Client: My target is an acetyltransferase from Actinomycetes, possibly just one domain of it.

Target sequence: MATHTPESASFVARVQTVMKLCAELNAAPFTDLAHRTEKLNEIFGRTVPDSLSILPPFYSDYGLHTSFGDRVFINQGCFLLDFGGITIGDRVLIGPRVTLSTSGHPVEPDERFDYITHAPIVIEDNVWIGAGATIAPGVTIGHDSVVGAGTVVAKDVPPLSVVTGTNMVERRTLNAPSSTS

Starting minibinder, 74 residues: HRFRRAPGLSDEQWEEVYEAMYDEFEDMARDLARQNGVEITEEEIDELFDAMMDEESAAANMLAEFAELFRRKQ

How does this design sit?

Consultant: The structures and outcomes here are all computed, with each predicted complex judged at its interface and nothing measured. In binder helix 1, Val17, Ala20 and Met21 gather around target Trp128, while Met28 reaches target Leu55, Phe73 and Asn75. Helix 2 sets Met52 against target Phe73 and Leu93. The following loop hydrogen-bonds to target Arg71 and Ser53, and helix 3 surrounds target Phe30 with Leu63, Phe66 and Phe70.

Client: Taking that as the template, the best design so far, what does R4Q/E24Q do?

Consultant: It gives a predicted loss, with no reliable pose. Binder Arg4 forms a salt bridge with target Asp144 in the template, and binder Glu24 hydrogen-bonds to the backbone of target Ala131. Glutamine removes both charges, so either mutation could be responsible.

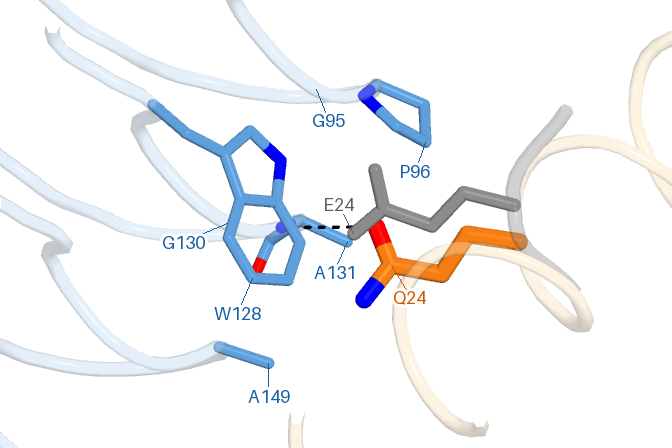
E24Q, with the old side chain gray, the new one orange, and target residues including Pro96, Trp128 and Ala131 blue. Throughout, dashed lines are the polar contacts of just the one model drawn; some don't hold up in repeat predictions, and the text doesn't count them.

Client: What about A6I/M28A/S57N/L63A?

Consultant: That is a large predicted gain, and it becomes the template. Binder Ile6 rests on target Asp144 and Val146, where alanine only grazed Asp144, and binder Asn57 makes a backbone hydrogen bond with target Arg71. Binder Ala28 trades methionine's contacts for target Gln76, while binder Ala63 keeps only target Phe30 and Ser53. Trimming these two may let the helices settle differently, as binder Phe25 now meets target Phe73, but no mutation can be credited alone.

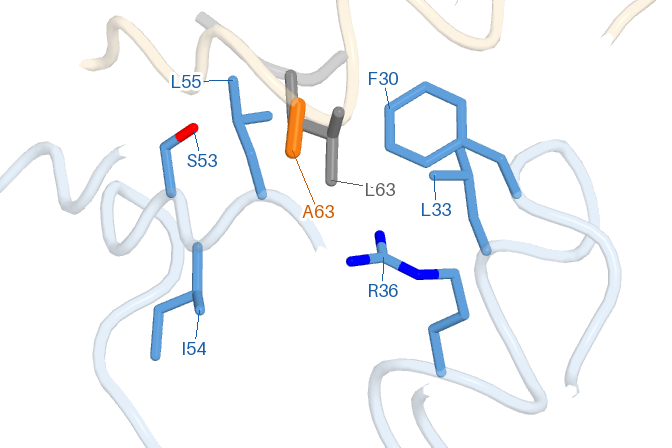
L63A beside target Phe30, Leu33, Ser53 and Leu55.

Client: And F25Y, in helix 1?

Consultant: It is predicted to diminish binding sharply. Either ring lies against target Phe73, so the contacts don't explain it. Perhaps the added hydroxyl is costly to bury.

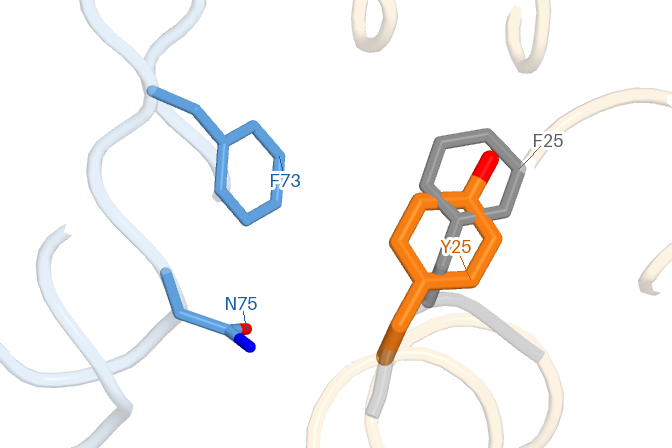
F25Y with target Phe73 and Asn75.

Client: How does R4K/P7R/L9V/F70M fare?

Consultant: This mutant is expected to be a weaker binder. In the binder's opening loop, Arg7 gives up proline's contact with target Leu160, Lys4 finds no stable partner, and Val9 merely brushes target Val162, as leucine does. Binder Met70 keeps target Phe30 and adds Thr31. Losing the proline is one plausible cause.

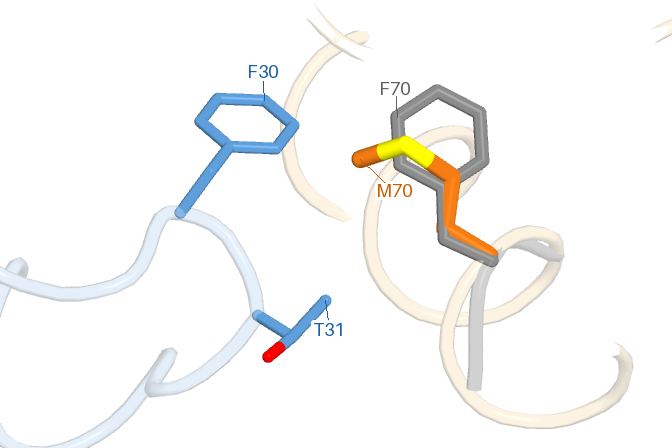
F70M with target Phe30 and Thr31.

Client: What happens with A28K/E55D/A60P/F66S?

Consultant: A large predicted loss, without a dependable pose. Binder Ser66 lacks the ring that covers target Phe30 and Leu55, and binder Lys28 puts a long, charged chain where alanine meets target Gln76. The other two mutations could distort the loop beside target Arg71. Their effects can't be separated.

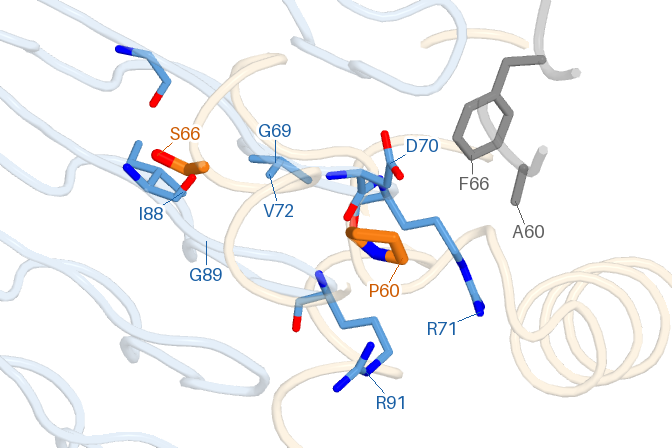
F66S and A60P laid onto the template's pose, with target residues including Asp70, Arg71 and Arg91.

Client: And E24Y/A28Q, both in helix 1?

Consultant: The pair is computed to be strongly unfavorable, and its placement is uncertain. Binder Glu24 fits against target Pro96 and Ala131, and binder Ala28 against target Gln76. Larger side chains may crowd this face, and tyrosine may not reproduce glutamate's hydrogen bond to the target backbone.

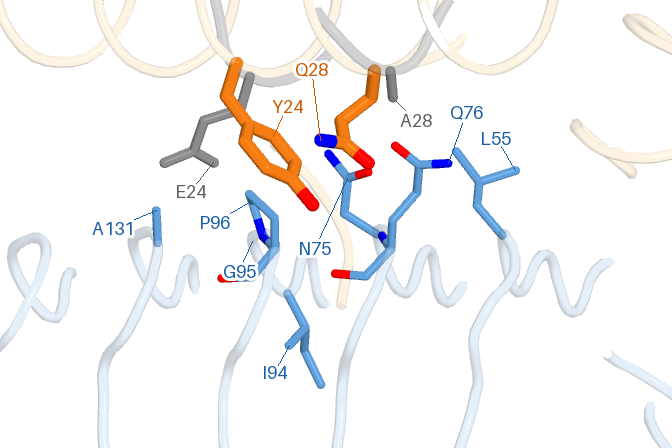
E24Y and A28Q laid onto the template's pose, near target Asn75, Gln76, Pro96 and Ala131.

Client: What does F66Q do in helix 3?

Consultant: It is expected to make a much weaker binder, and no clear pose emerges. Binder Phe66 contacts target Phe30 and Leu55, a greasy patch that probably suits polar glutamine poorly. The same reasoning fits the earlier serine.

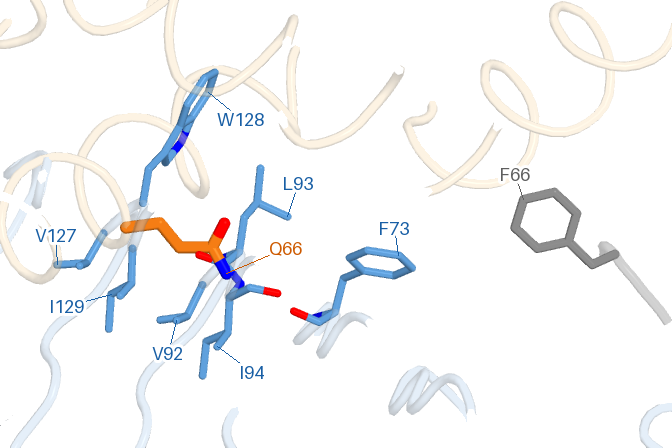
F66Q laid onto the template's pose, with target residues including Phe73, Leu93 and Trp128.

Client: How about F3L/M21L/E56Q/A64G?

Consultant: The predicted loss is large, with the pose unresolved. In the template, binder Met21 spans target Leu93 and Trp128, and binder Ala64 touches target Leu33; the other two positions make little contact. Branched leucine may fit less well than flexible methionine, or glycine may loosen helix 3.

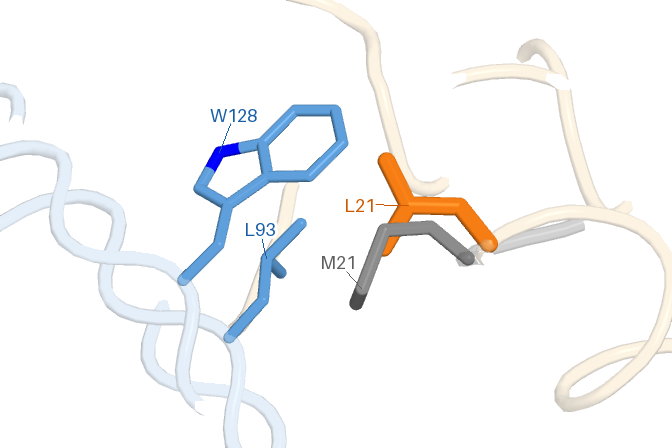
M21L laid onto the template's pose, beside target Leu93 and Trp128.

Client: And R71Y, at the binder's own Arg71?

Consultant: It is predicted to diminish binding greatly. This helix 3 arginine leans on target Thr31, and the tyrosine mutant has no trustworthy pose. That contact alone hardly explains so large an effect.

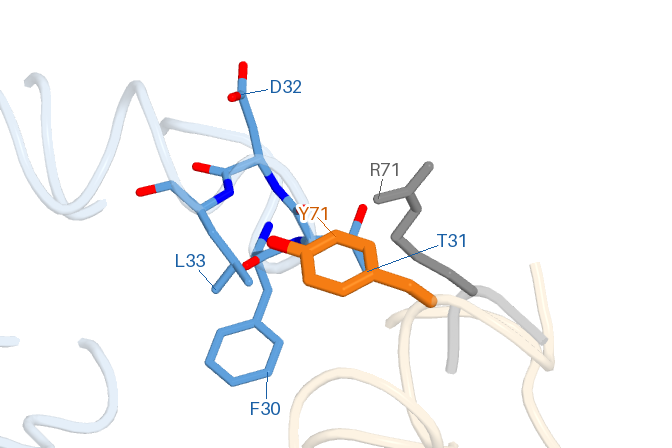
R71Y laid onto the template's pose, near target Phe30, Thr31 and Leu33.

Client: What comes of P7N?

Consultant: A large predicted loss. The pose shifts, and binder residue 7 leaves target Leu160 to skim target Arg172 and Ala176. Proline's rigid, nonpolar ring probably helps seat the opening loop, which also fits the mutant carrying arginine here.

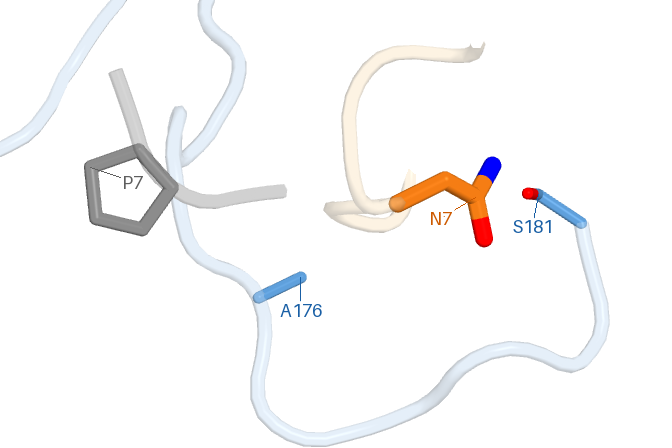
P7N with the old binder laid onto the new pose, near target Ala176 and Ser181.

Client: And E55A, in the loop after helix 2?

Consultant: That is computed to be highly unfavorable, leaving no convincing pose. Binder Glu55 hydrogen-bonds to target Arg71 through its backbone, which alanine could also do. The acidic side chain may instead support the loop's shape or complement the target's nearby positive charge.

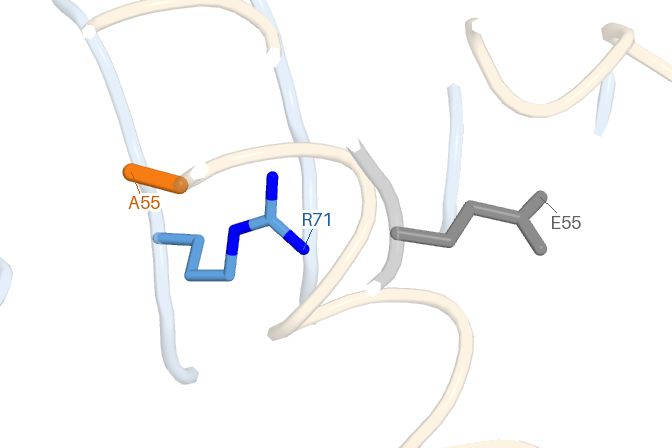
E55A laid onto the template's pose, beside target Arg71.

Client: What about M62P, at the start of helix 3?

Consultant: It is predicted to boost binding and joins the template. Binder Pro62 keeps methionine's contact with target Phe73 and adds target Ser53, to which binder Asn61 regains a hydrogen bond. Proline often suits a helix's first turn and may steady this junction. The gain comes despite binder Ala63 leaving target Phe30 and binder Phe66 leaving target Leu55.

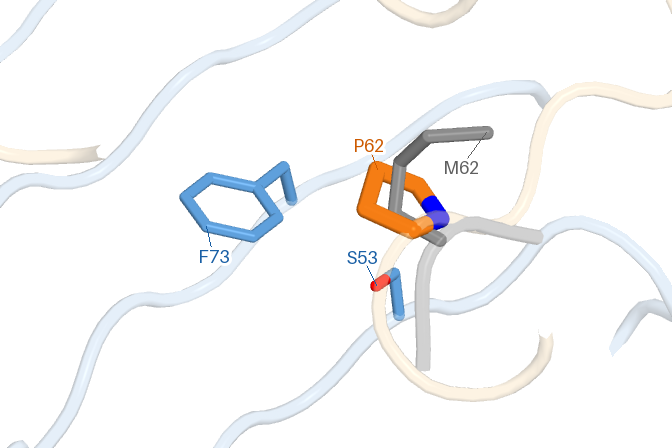
M62P with target Ser53 and Phe73.

Client: How does F25L/A28P/N61P/A64G compare?

Consultant: It is expected to be a far weaker binder and cannot be placed reliably. Binder Asn61 hydrogen-bonds to target Ser53 and the backbone of target Asp50 and Leu52, which proline's side chain cannot do. Binder Pro28 could kink helix 1, while Leu25 and Gly64 offer less surface to target Phe73 and Leu33, respectively. Any of these might contribute.

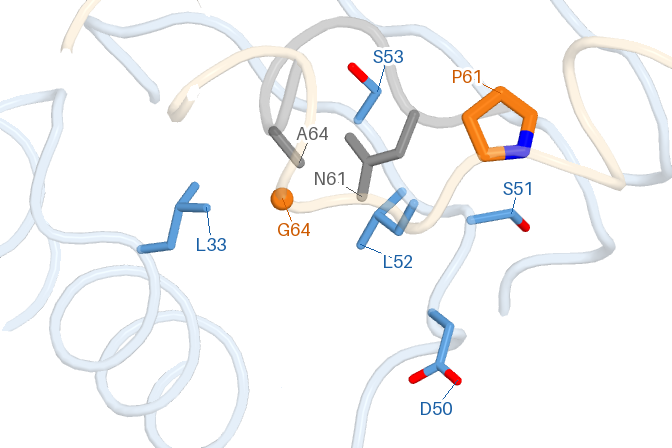
N61P and A64G laid onto the template's pose, near target Leu33, Asp50, Leu52 and Ser53.

Client: And R4M/F66L?

Consultant: A predicted gain, so both enter the template. Binder Met4 lies along target Arg91 and Leu93 as arginine does, but without a positive charge near target Arg71. Binder Leu66 preserves hydrophobic contact with target Phe30, and binder Ile6 and Met53 now reach target Trp128, though binder Ala20 leaves it. Reduced repulsion may help, but neither mutation is isolated.

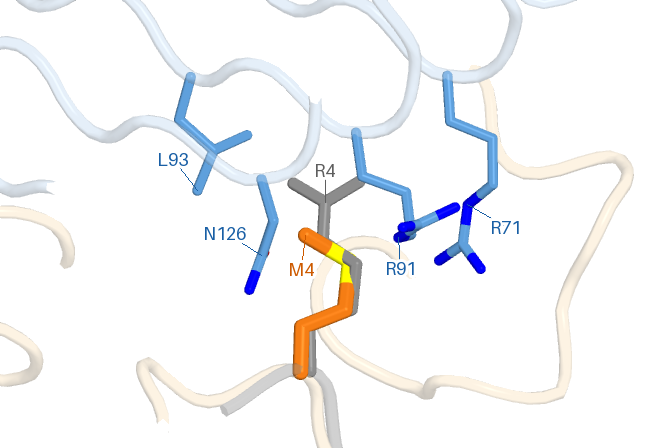
R4M among target Arg71, Arg91, Leu93 and Asn126.

Client: What does M4R/E56D/E68K/R71A give?

Consultant: Predicted binding is about the same, and the template stays. Binder Arg4 again approaches target Arg71, but also hydrogen-bonds to the backbone of target Arg91. Binder Asp56 loses a marginal contact, Lys68 gains one with target Leu33, and Ala71 still touches target Thr31. Effects may cancel, though binder position 71 apparently doesn't require arginine.

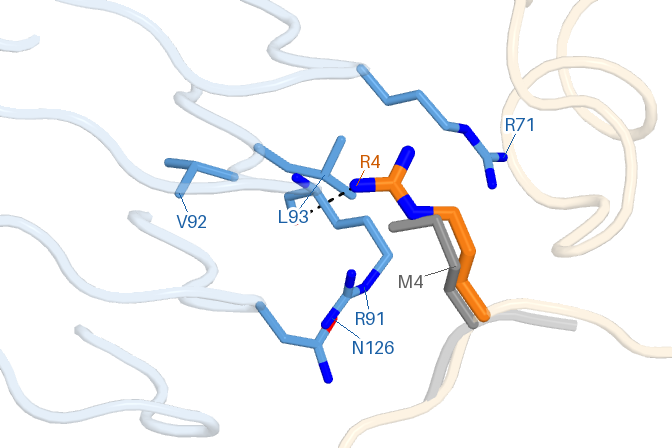
M4R beside target Arg71, Arg91 and Leu93.

Client: And E65D, in helix 3?

Consultant: It is computed to be essentially neutral and isn't carried forward. Neither acid holds a lasting contact with the target, so shortening the side chain probably matters little, although binder Val17 loses touch with target Val146.

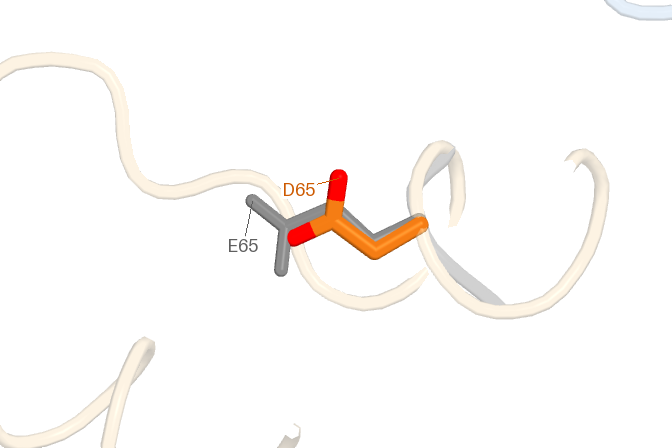
E65D, with no target residue close enough to be drawn.

Client: Which design is best overall?

Consultant: The one carrying R4M/A6I/M28A/S57N/M62P/L63A/F66L. It has a confidently modelled interface and is expected to be a much stronger binder than the starting design.

Its sequence: HRFMRIPGLSDEQWEEVYEAMYDEFEDAARDLARQNGVEITEEEIDELFDAMMDEENAAANPAAELAELFRRKQ

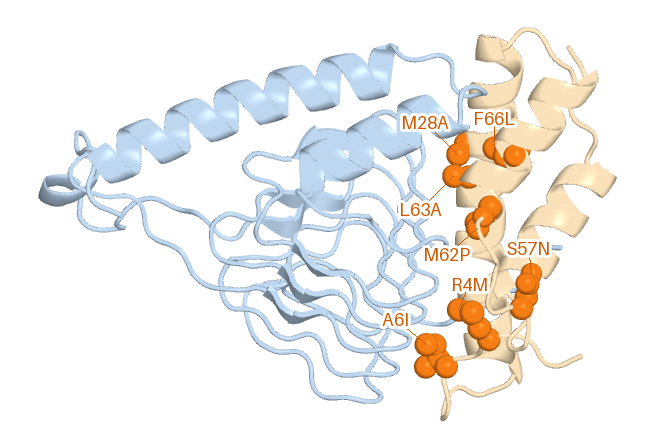
The whole final complex, with the target pale blue, the binder pale orange, and side chains that differ from the start as orange spheres.

Client: So what does this target want from a binder?

Consultant: The predictions favor nonpolar cover for its exposed aromatic residues: binder Ile6, Val17, Met21 and Met53 on target Trp128; binder Phe25, Met52 and Pro62 on target Phe73; and binder Leu32, Phe70 and a leucine or phenylalanine at 66 on target Phe30. Binder Pro7 suits target Leu160, and alanine appears suitable at binder 28 and 63, though that evidence comes from combined mutations.

They also favor keeping the binder's polar anchors: Glu24 at target Ala131, Asn61 at target Ser53, and the Glu55 loop offering its backbone to target Arg71. In the binder, they argue against polar residues at 7 or 66, tyrosine at 25 or 71, and alanine at 55. Less certainly, they discourage replacing Glu24 or putting glycine or proline within a helix rather than at its start.